Designing a nanobody against a Nitrosomonas toxin

The target is a toxin from Nitrosomonas: MPRFIVAPRAREDIKKIGRYTRKKWGGKQSDKYLRGLEQRFQWLTDNPRIGSNRDEIKEGYHSFLYEKHTVFYTVTTNGDVNIIGIVGPGQSLNKYFN

The starting nanobody, numbered sequentially rather than by an antibody scheme: QVQLVETGGGLVQAGGSLRLSCVASGGTFSSYNMGWFRQAPGKERDFVAGISRDGDNTYYQDSVKGRFTISRDNAKNTVYLQMNSLKPEDTAVYYCKATAYTRGLTYTARTVWGRGTLVTVSS

A model of the two together, with the target as the first chain:
């Protein structure tokens, strides 16, 4: 069965998003946002083609947009999904990955 | 363990509509994210649409966006796929899938599949 793993950097990104959204929108809306994000990770394991190819950043990278954030991931040959980073509005992709 | 039975398949002319139902039994339906998949002859099983356990999030394969609608009724333990503007390329066996992940951001899925219901779209 395919599974997903959230890499350490992406885990930290999620924590930062949670702190920011909780401060800006309150706990209820923040929790809804984060639950939706987790559900997208599940759907990536069901349909890894939902994202865009991002080989220009690094071979094997893919991304998809979830609301205000861009989620970056890789897919193993077994179909497992590794969530490698989550980039928000106002963040530079070049600065994030380099 | 939850068990899934799909109904509503059949023969329909291109441009027509069908509504598929998937009834769950033997478990806590509201704990599962639900999805529809389809398998055309000689092809791999392909994702069609998904809906979160609380119904708040849906998403669709590009080829069905605007034509198909997934919904769920947790009181009836049922997930639906309303299929409009059907095309011959929609011909497939349609499967209902229930998925639960263990809590957290790193875990494996528990997955249950239905038996499938055949949809044939004639030109």

Every structure and every effect on binding described here is a computed prediction, not a measurement.

1. Does changing binder Gly104 to Asn, in CDR3, improve on a starting design whose contacts cannot be reliably modelled? No, predicted binding declines, and the starting design remains the baseline. The mutant cannot be placed reliably either, so no contact explains the difference.

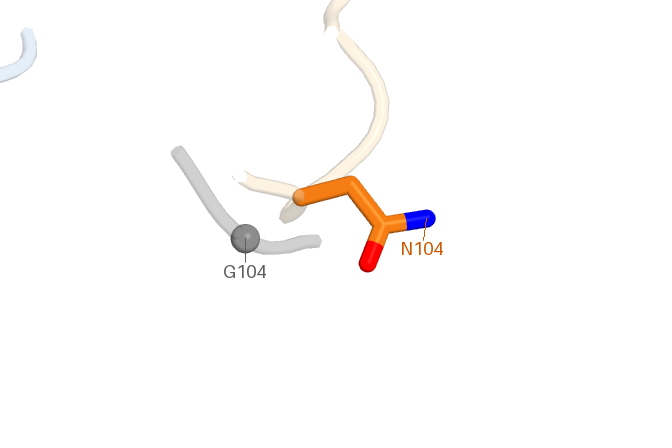
Gly104 to Asn, with the old residue gray and the new one orange; target residues, blue in close-ups, are too distant to appear here. The close-ups each come from a single predicted structure, whose polar contacts are dashed; the text goes by what most predictions agree on, which may be fewer bonds.

2. Binder Asn57, in CDR2, has no established contacts. Is it true that Asn57 to Phe would impair recognition? No, predicted recognition improves, and this mutant becomes the baseline. The nanobody now takes a definite position, with Phe57 against target Lys32, Arg35, Gly36 and Trp43. Glycine leaves room on a helix surface, which the flat ring probably fills.

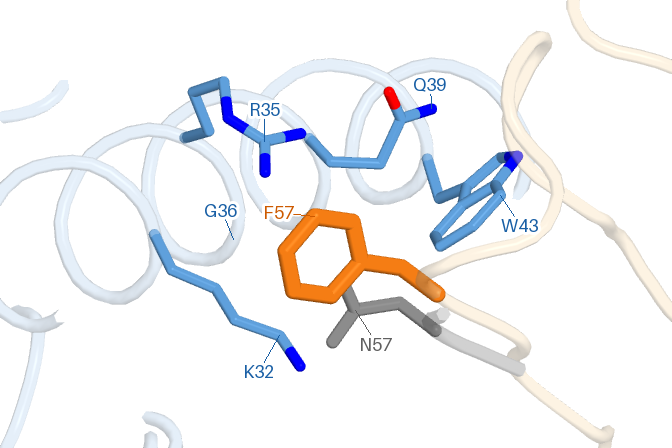
Asn57 to Phe, with target Lys32, Arg35, Gly36, Gln39 and Trp43.

3. Binder Tyr59 rests on target Arg40, Trp43 and Ile50, while binder Leu105 grazes target Phe4, Ile5, Val6 and Arg11. Do Tyr59 to Ser and Leu105 to Ser together weaken binding? Yes, predicted binding falls sharply, and the baseline stands. No reliable arrangement remains. Serine is probably too small and polar to replace the lost packing, though either mutation could be responsible.

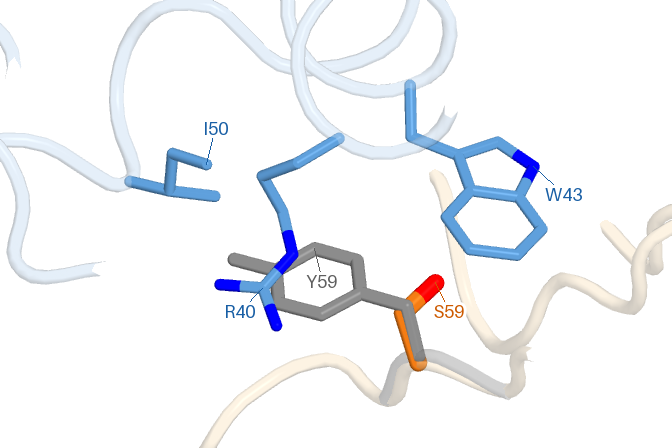
Tyr59 to Ser, overlaid on the baseline pose, with target Arg40, Trp43 and Ile50.

4. Binder Asp54 forms a salt bridge with target Arg35, and binder Tyr59 lies against target Arg40, Trp43 and Ile50. What is expected of Asp54 to Ile with Tyr59 to Ile? Binding is probably unchanged, and neither mutation is kept. Ile54 makes no lasting contact, while Ile59 keeps the tyrosine's partners. This suggests that the salt bridge is dispensable and hydrophobic bulk suffices at 59, although opposing effects could be cancelling.

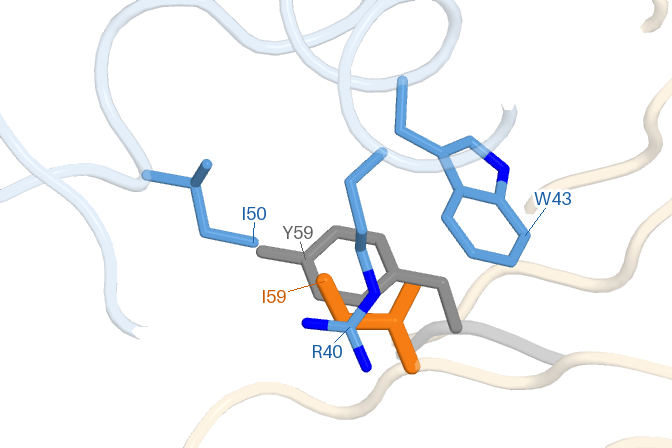
Tyr59 to Ile, with target Arg40, Trp43 and Ile50.

5. Binder Asn33, in CDR1, hydrogen-bonds to target Gln42. Is Asn33 to Asp an improvement? No, it is a large predicted regression and is discarded. The mutant has no dependable placement. Aspartate keeps the shape but lacks the amide's hydrogen-bond donor, and its charge may be unwelcome near target Glu38 and Asp46.

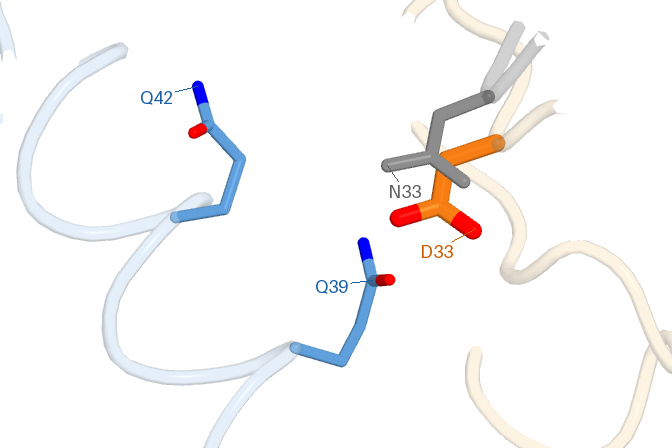
Asn33 to Asp, with target Gln39 and Gln42.

6. Binder Tyr101 lies against target Phe4 and Gln42, hydrogen-bonding to the Gln42 backbone and to Thr45. Binder Tyr107 meets target Phe4 through packing and a backbone hydrogen bond, and also hydrogen-bonds to target Glu38. Would Tyr101 to Arg with Tyr107 to Lys impair recognition? Yes, predicted recognition suffers greatly, so both tyrosines stay. The binding position becomes uncertain. Flexible, charged side chains probably cover Phe4 less well than rings do, but the mutations cannot be judged separately.

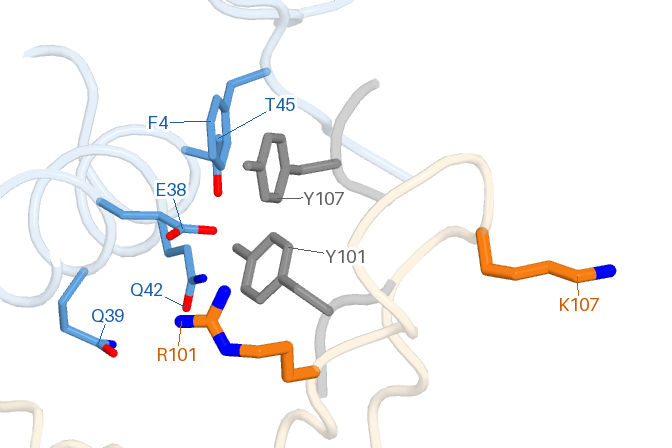
Tyr101 to Arg and Tyr107 to Lys, overlaid on the baseline pose, with target Phe4, Glu38, Gln39, Gln42 and Thr45.

7. Does binder Tyr101 to Trp, replacing the ring that meets target Phe4, Gln42 and Thr45, weaken binding? No, it is predicted to strengthen it, and Trp101 joins the baseline. The larger ring keeps those neighbours and also reaches target Pro2 and Arg3. The tyrosine's hydrogen bonds disappear, as does the contact of binder Tyr59 with target Ile50, so broader packing appears to outweigh these losses.

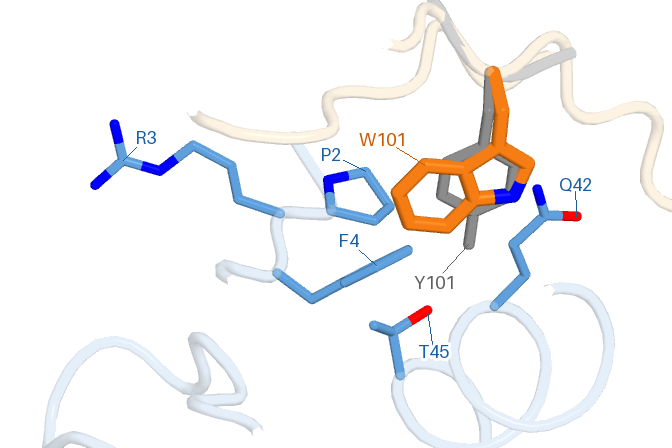
Tyr101 to Trp, with target Pro2, Arg3, Phe4, Gln42 and Thr45.

8. Binder Lys97, at the base of CDR3, forms a salt bridge with target Asp46. What is the expected outcome of Lys97 to Val? Binding is probably much diminished, and the lysine is retained. The mutant finds no convincing position, plausibly because short, uncharged valine cannot pair with the aspartate.

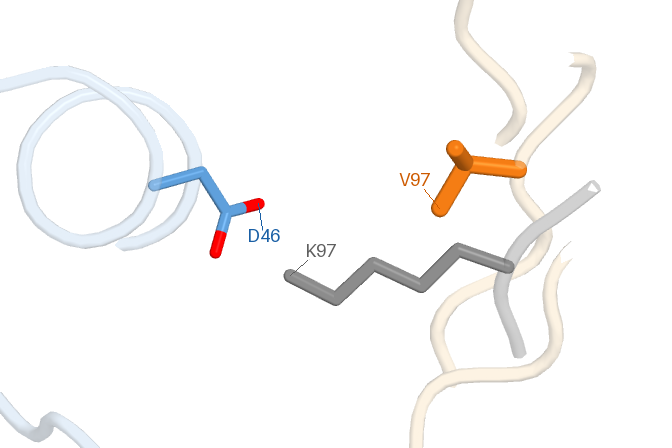
Lys97 to Val, with target Asp46.

9. Binder Arg53 has no persistent target contact, while binder Thr106 sits against target Arg3 and Ile5. Do Arg53 to Gly and Thr106 to Val improve binding? Yes, the prediction improves, and both enter the baseline. Gly53 likewise has no regular partner, and Val106 keeps the threonine's, so the contacts do not explain the gain. Valine may suit the hydrophobic Ile5 better, or glycine may relax CDR2, but neither is tested alone.

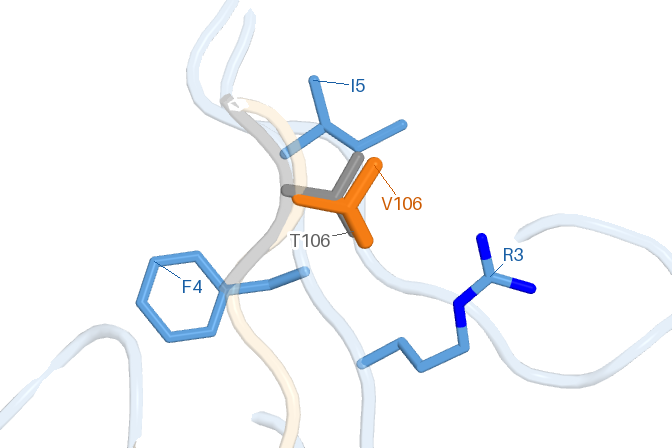
Thr106 to Val, with target Arg3, Phe4 and Ile5.

10. Binder Phe57 now covers target Lys32, Arg35, Gly36 and Gln39. Is it true that Phe57 to Trp would impair recognition? Yes, modelled recognition declines, and Phe57 stays. Tryptophan touches the same residues, so the contacts offer no clear cause. The larger ring may simply fit the helix less neatly.

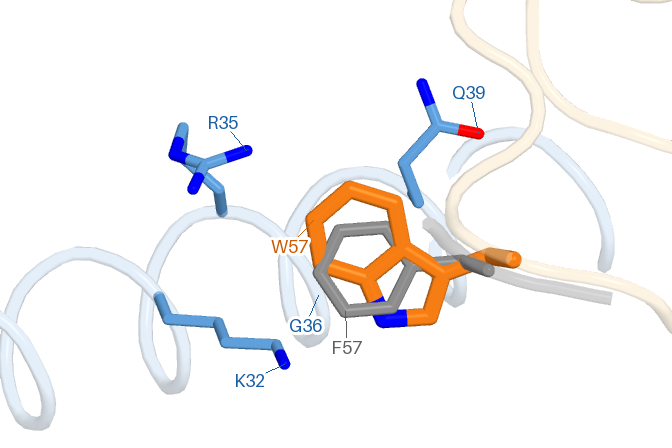
Phe57 to Trp, with target Lys32, Arg35, Gly36 and Gln39.

11. Binder Phe57 occupies that same helical patch, and binder Arg103 forms a salt bridge with target Glu38. Does Phe57 to Arg with Arg103 to Gln weaken binding? Yes, the predicted loss is large, and both are dropped. Arg57 touches target Gly36 and hydrogen-bonds to Gln39, while Gln103 has no stable partner. Binder Ser52 also loses target Gln39, and binder Asp54 loses its bridge to target Arg35. Reduced packing and lost charge pairing may both contribute.

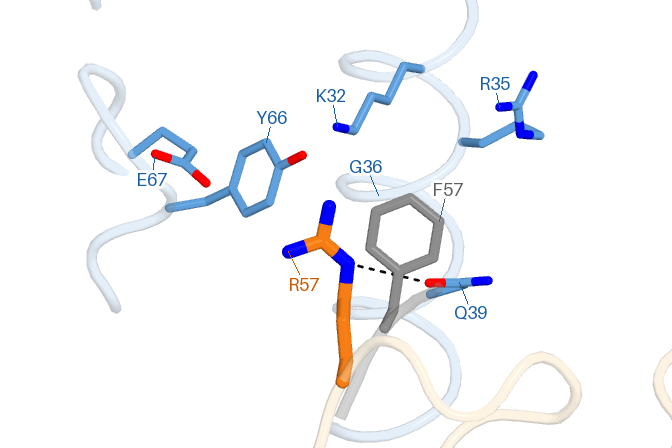
Phe57 to Arg, with target Lys32, Arg35, Gly36, Gln39, Tyr66 and Glu67.

12. What is expected when binder Arg103, the salt-bridge partner of target Glu38, alone changes to Leu? Binding is predicted to be far weaker, and the baseline holds. Leucine only brushes Glu38. This single mutation points to the charge pair as an important support, whose loss may also account for part of the previous result.

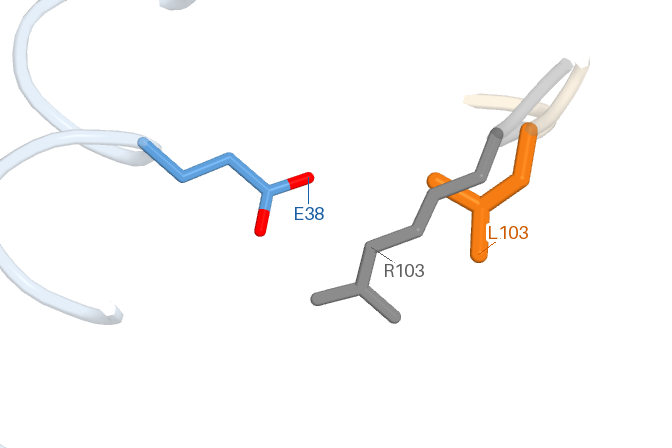
Arg103 to Leu, with target Glu38.

13. Binder Tyr59 now leans on target Gln39, Arg40 and Trp43. Binder Tyr107 lies against target Phe4 and Glu38, its backbone hydrogen-bonded to that of Phe4. Is Tyr59 to Asn with Tyr107 to Phe an improvement? No, computed binding regresses steeply, and neither is adopted. The complex can no longer be modelled with confidence. As with serine earlier, a small polar residue at 59 may sacrifice packing, but the missing hydroxyl at 107 could also matter.

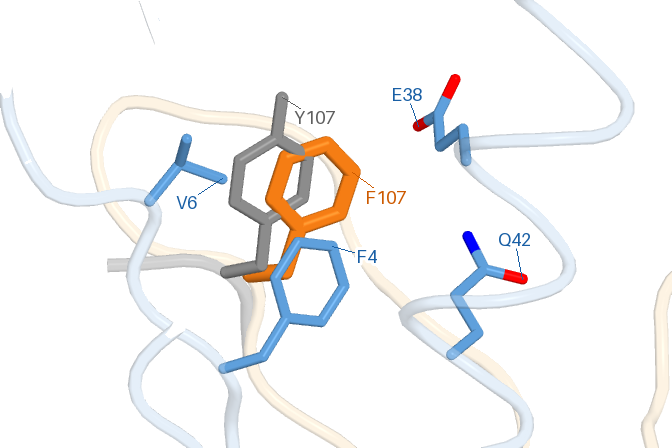
Tyr107 to Phe, with target Phe4, Val6, Glu38 and Gln42.

14. Binder Gly53 makes no regular contact, and binder Phe57 covers the helix around target Gly36. Would Gly53 to Trp with Phe57 to Asn impair recognition? Yes, predicted recognition worsens, leaving the baseline as it is. Trp53 only skims target Gln39, and Asn57 hydrogen-bonds to that residue. The bond probably fails to replace the ring's packing, though the added bulk at 53 may carry its own cost.

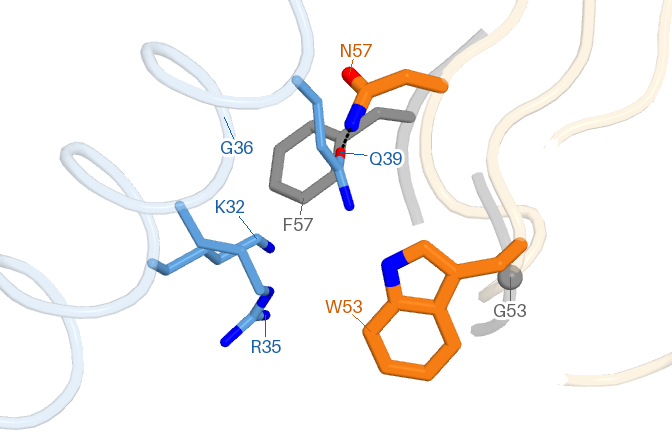
Gly53 to Trp and Phe57 to Asn, with target Lys32, Arg35, Gly36 and Gln39.

15. Binder Trp101 spans target Pro2, Arg3, Phe4, Gln42 and Thr45, while binder Leu105 just reaches target Ile5. Do Trp101 to Glu and Leu105 to Gly weaken binding? Yes, severely in the prediction, and neither is carried forward. No trustworthy pose emerges. Trading a broad ring for an acid is the likelier cause, although glycine could also loosen CDR3.

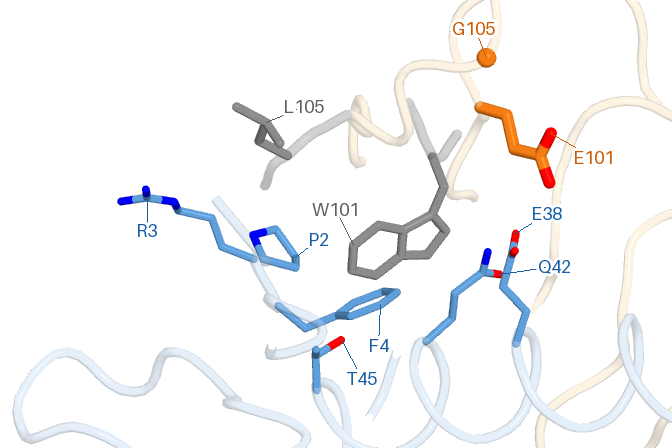
Trp101 to Glu and Leu105 to Gly, overlaid on the baseline pose, with target Pro2, Arg3, Phe4, Glu38, Gln42 and Thr45.

16. Binder Ala109 nestles against target Pro2, with a hydrogen bond joining their backbones. What is the expected outcome of Ala109 to Met? Binding is probably greatly diminished, so alanine stays. Met109 still touches Pro2, but the backbone bond is gone and binder Trp101 loses Pro2. Elsewhere, binder Asp46 gains a salt bridge to target Arg49, binder Tyr59 meets target Ile50, and binder Tyr107 hydrogen-bonds to target Glu38. The longer side chain seems to shift the interface at a cost these gains do not repay.

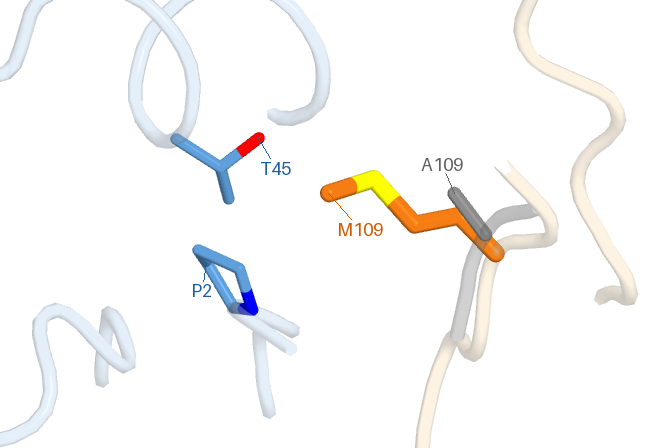
Ala109 to Met, with target Pro2 and Thr45.

The best design is mutant 9, which carries Arg53 to Gly, Asn57 to Phe, Tyr101 to Trp and Thr106 to Val. Its predicted binding is far better than the starting design's, and its interface is modelled with moderate confidence.

Its sequence is: QVQLVETGGGLVQAGGSLRLSCVASGGTFSSYNMGWFRQAPGKERDFVAGISGDGDFTYYQDSVKGRFTISRDNAKNTVYLQMNSLKPEDTAVYYCKATAWTRGLVYTARTVWGRGTLVTVSS

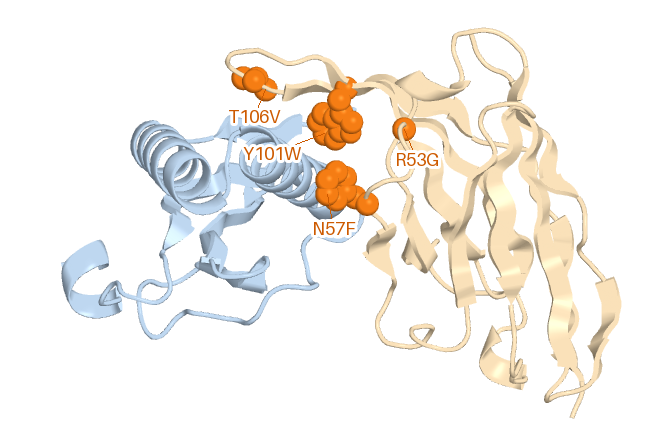
The final complex, with the target pale blue, the binder pale orange and the side chains that differ from the start as orange spheres.

The predictions favor a binder that covers both the target's N-terminal strand and its helix from Lys32 to Asp46, using rings matched to each site. Tryptophan is preferred to tyrosine at binder position 101, where it spans strand and helix, but phenylalanine is preferred to tryptophan at 57, over target Gly36. Binder position 59 appears to need hydrophobic bulk against target Trp43. Along the target's N-terminal segment, the favored binder has Val106, Tyr107 and a small Ala109, with 107 and 109 making backbone hydrogen bonds. Its framework residues Phe37 and Phe47, never mutated here, add packing around target Asp46.

Around this packing, the predictions favor positive charges at binder 97 and 103, facing target Asp46 and Glu38, and a neutral amide at binder 33 for target Gln39 and Gln42. Binder Asp54 and Asp56 pair with target Arg35, though Asp54 may be replaceable. In the binder, the predictions argue against removing those positive charges, putting an acid at 33 or adding bulk at 109. Less directly, since the evidence comes from paired mutations, they also discourage replacing the interface rings with charged or small polar side chains.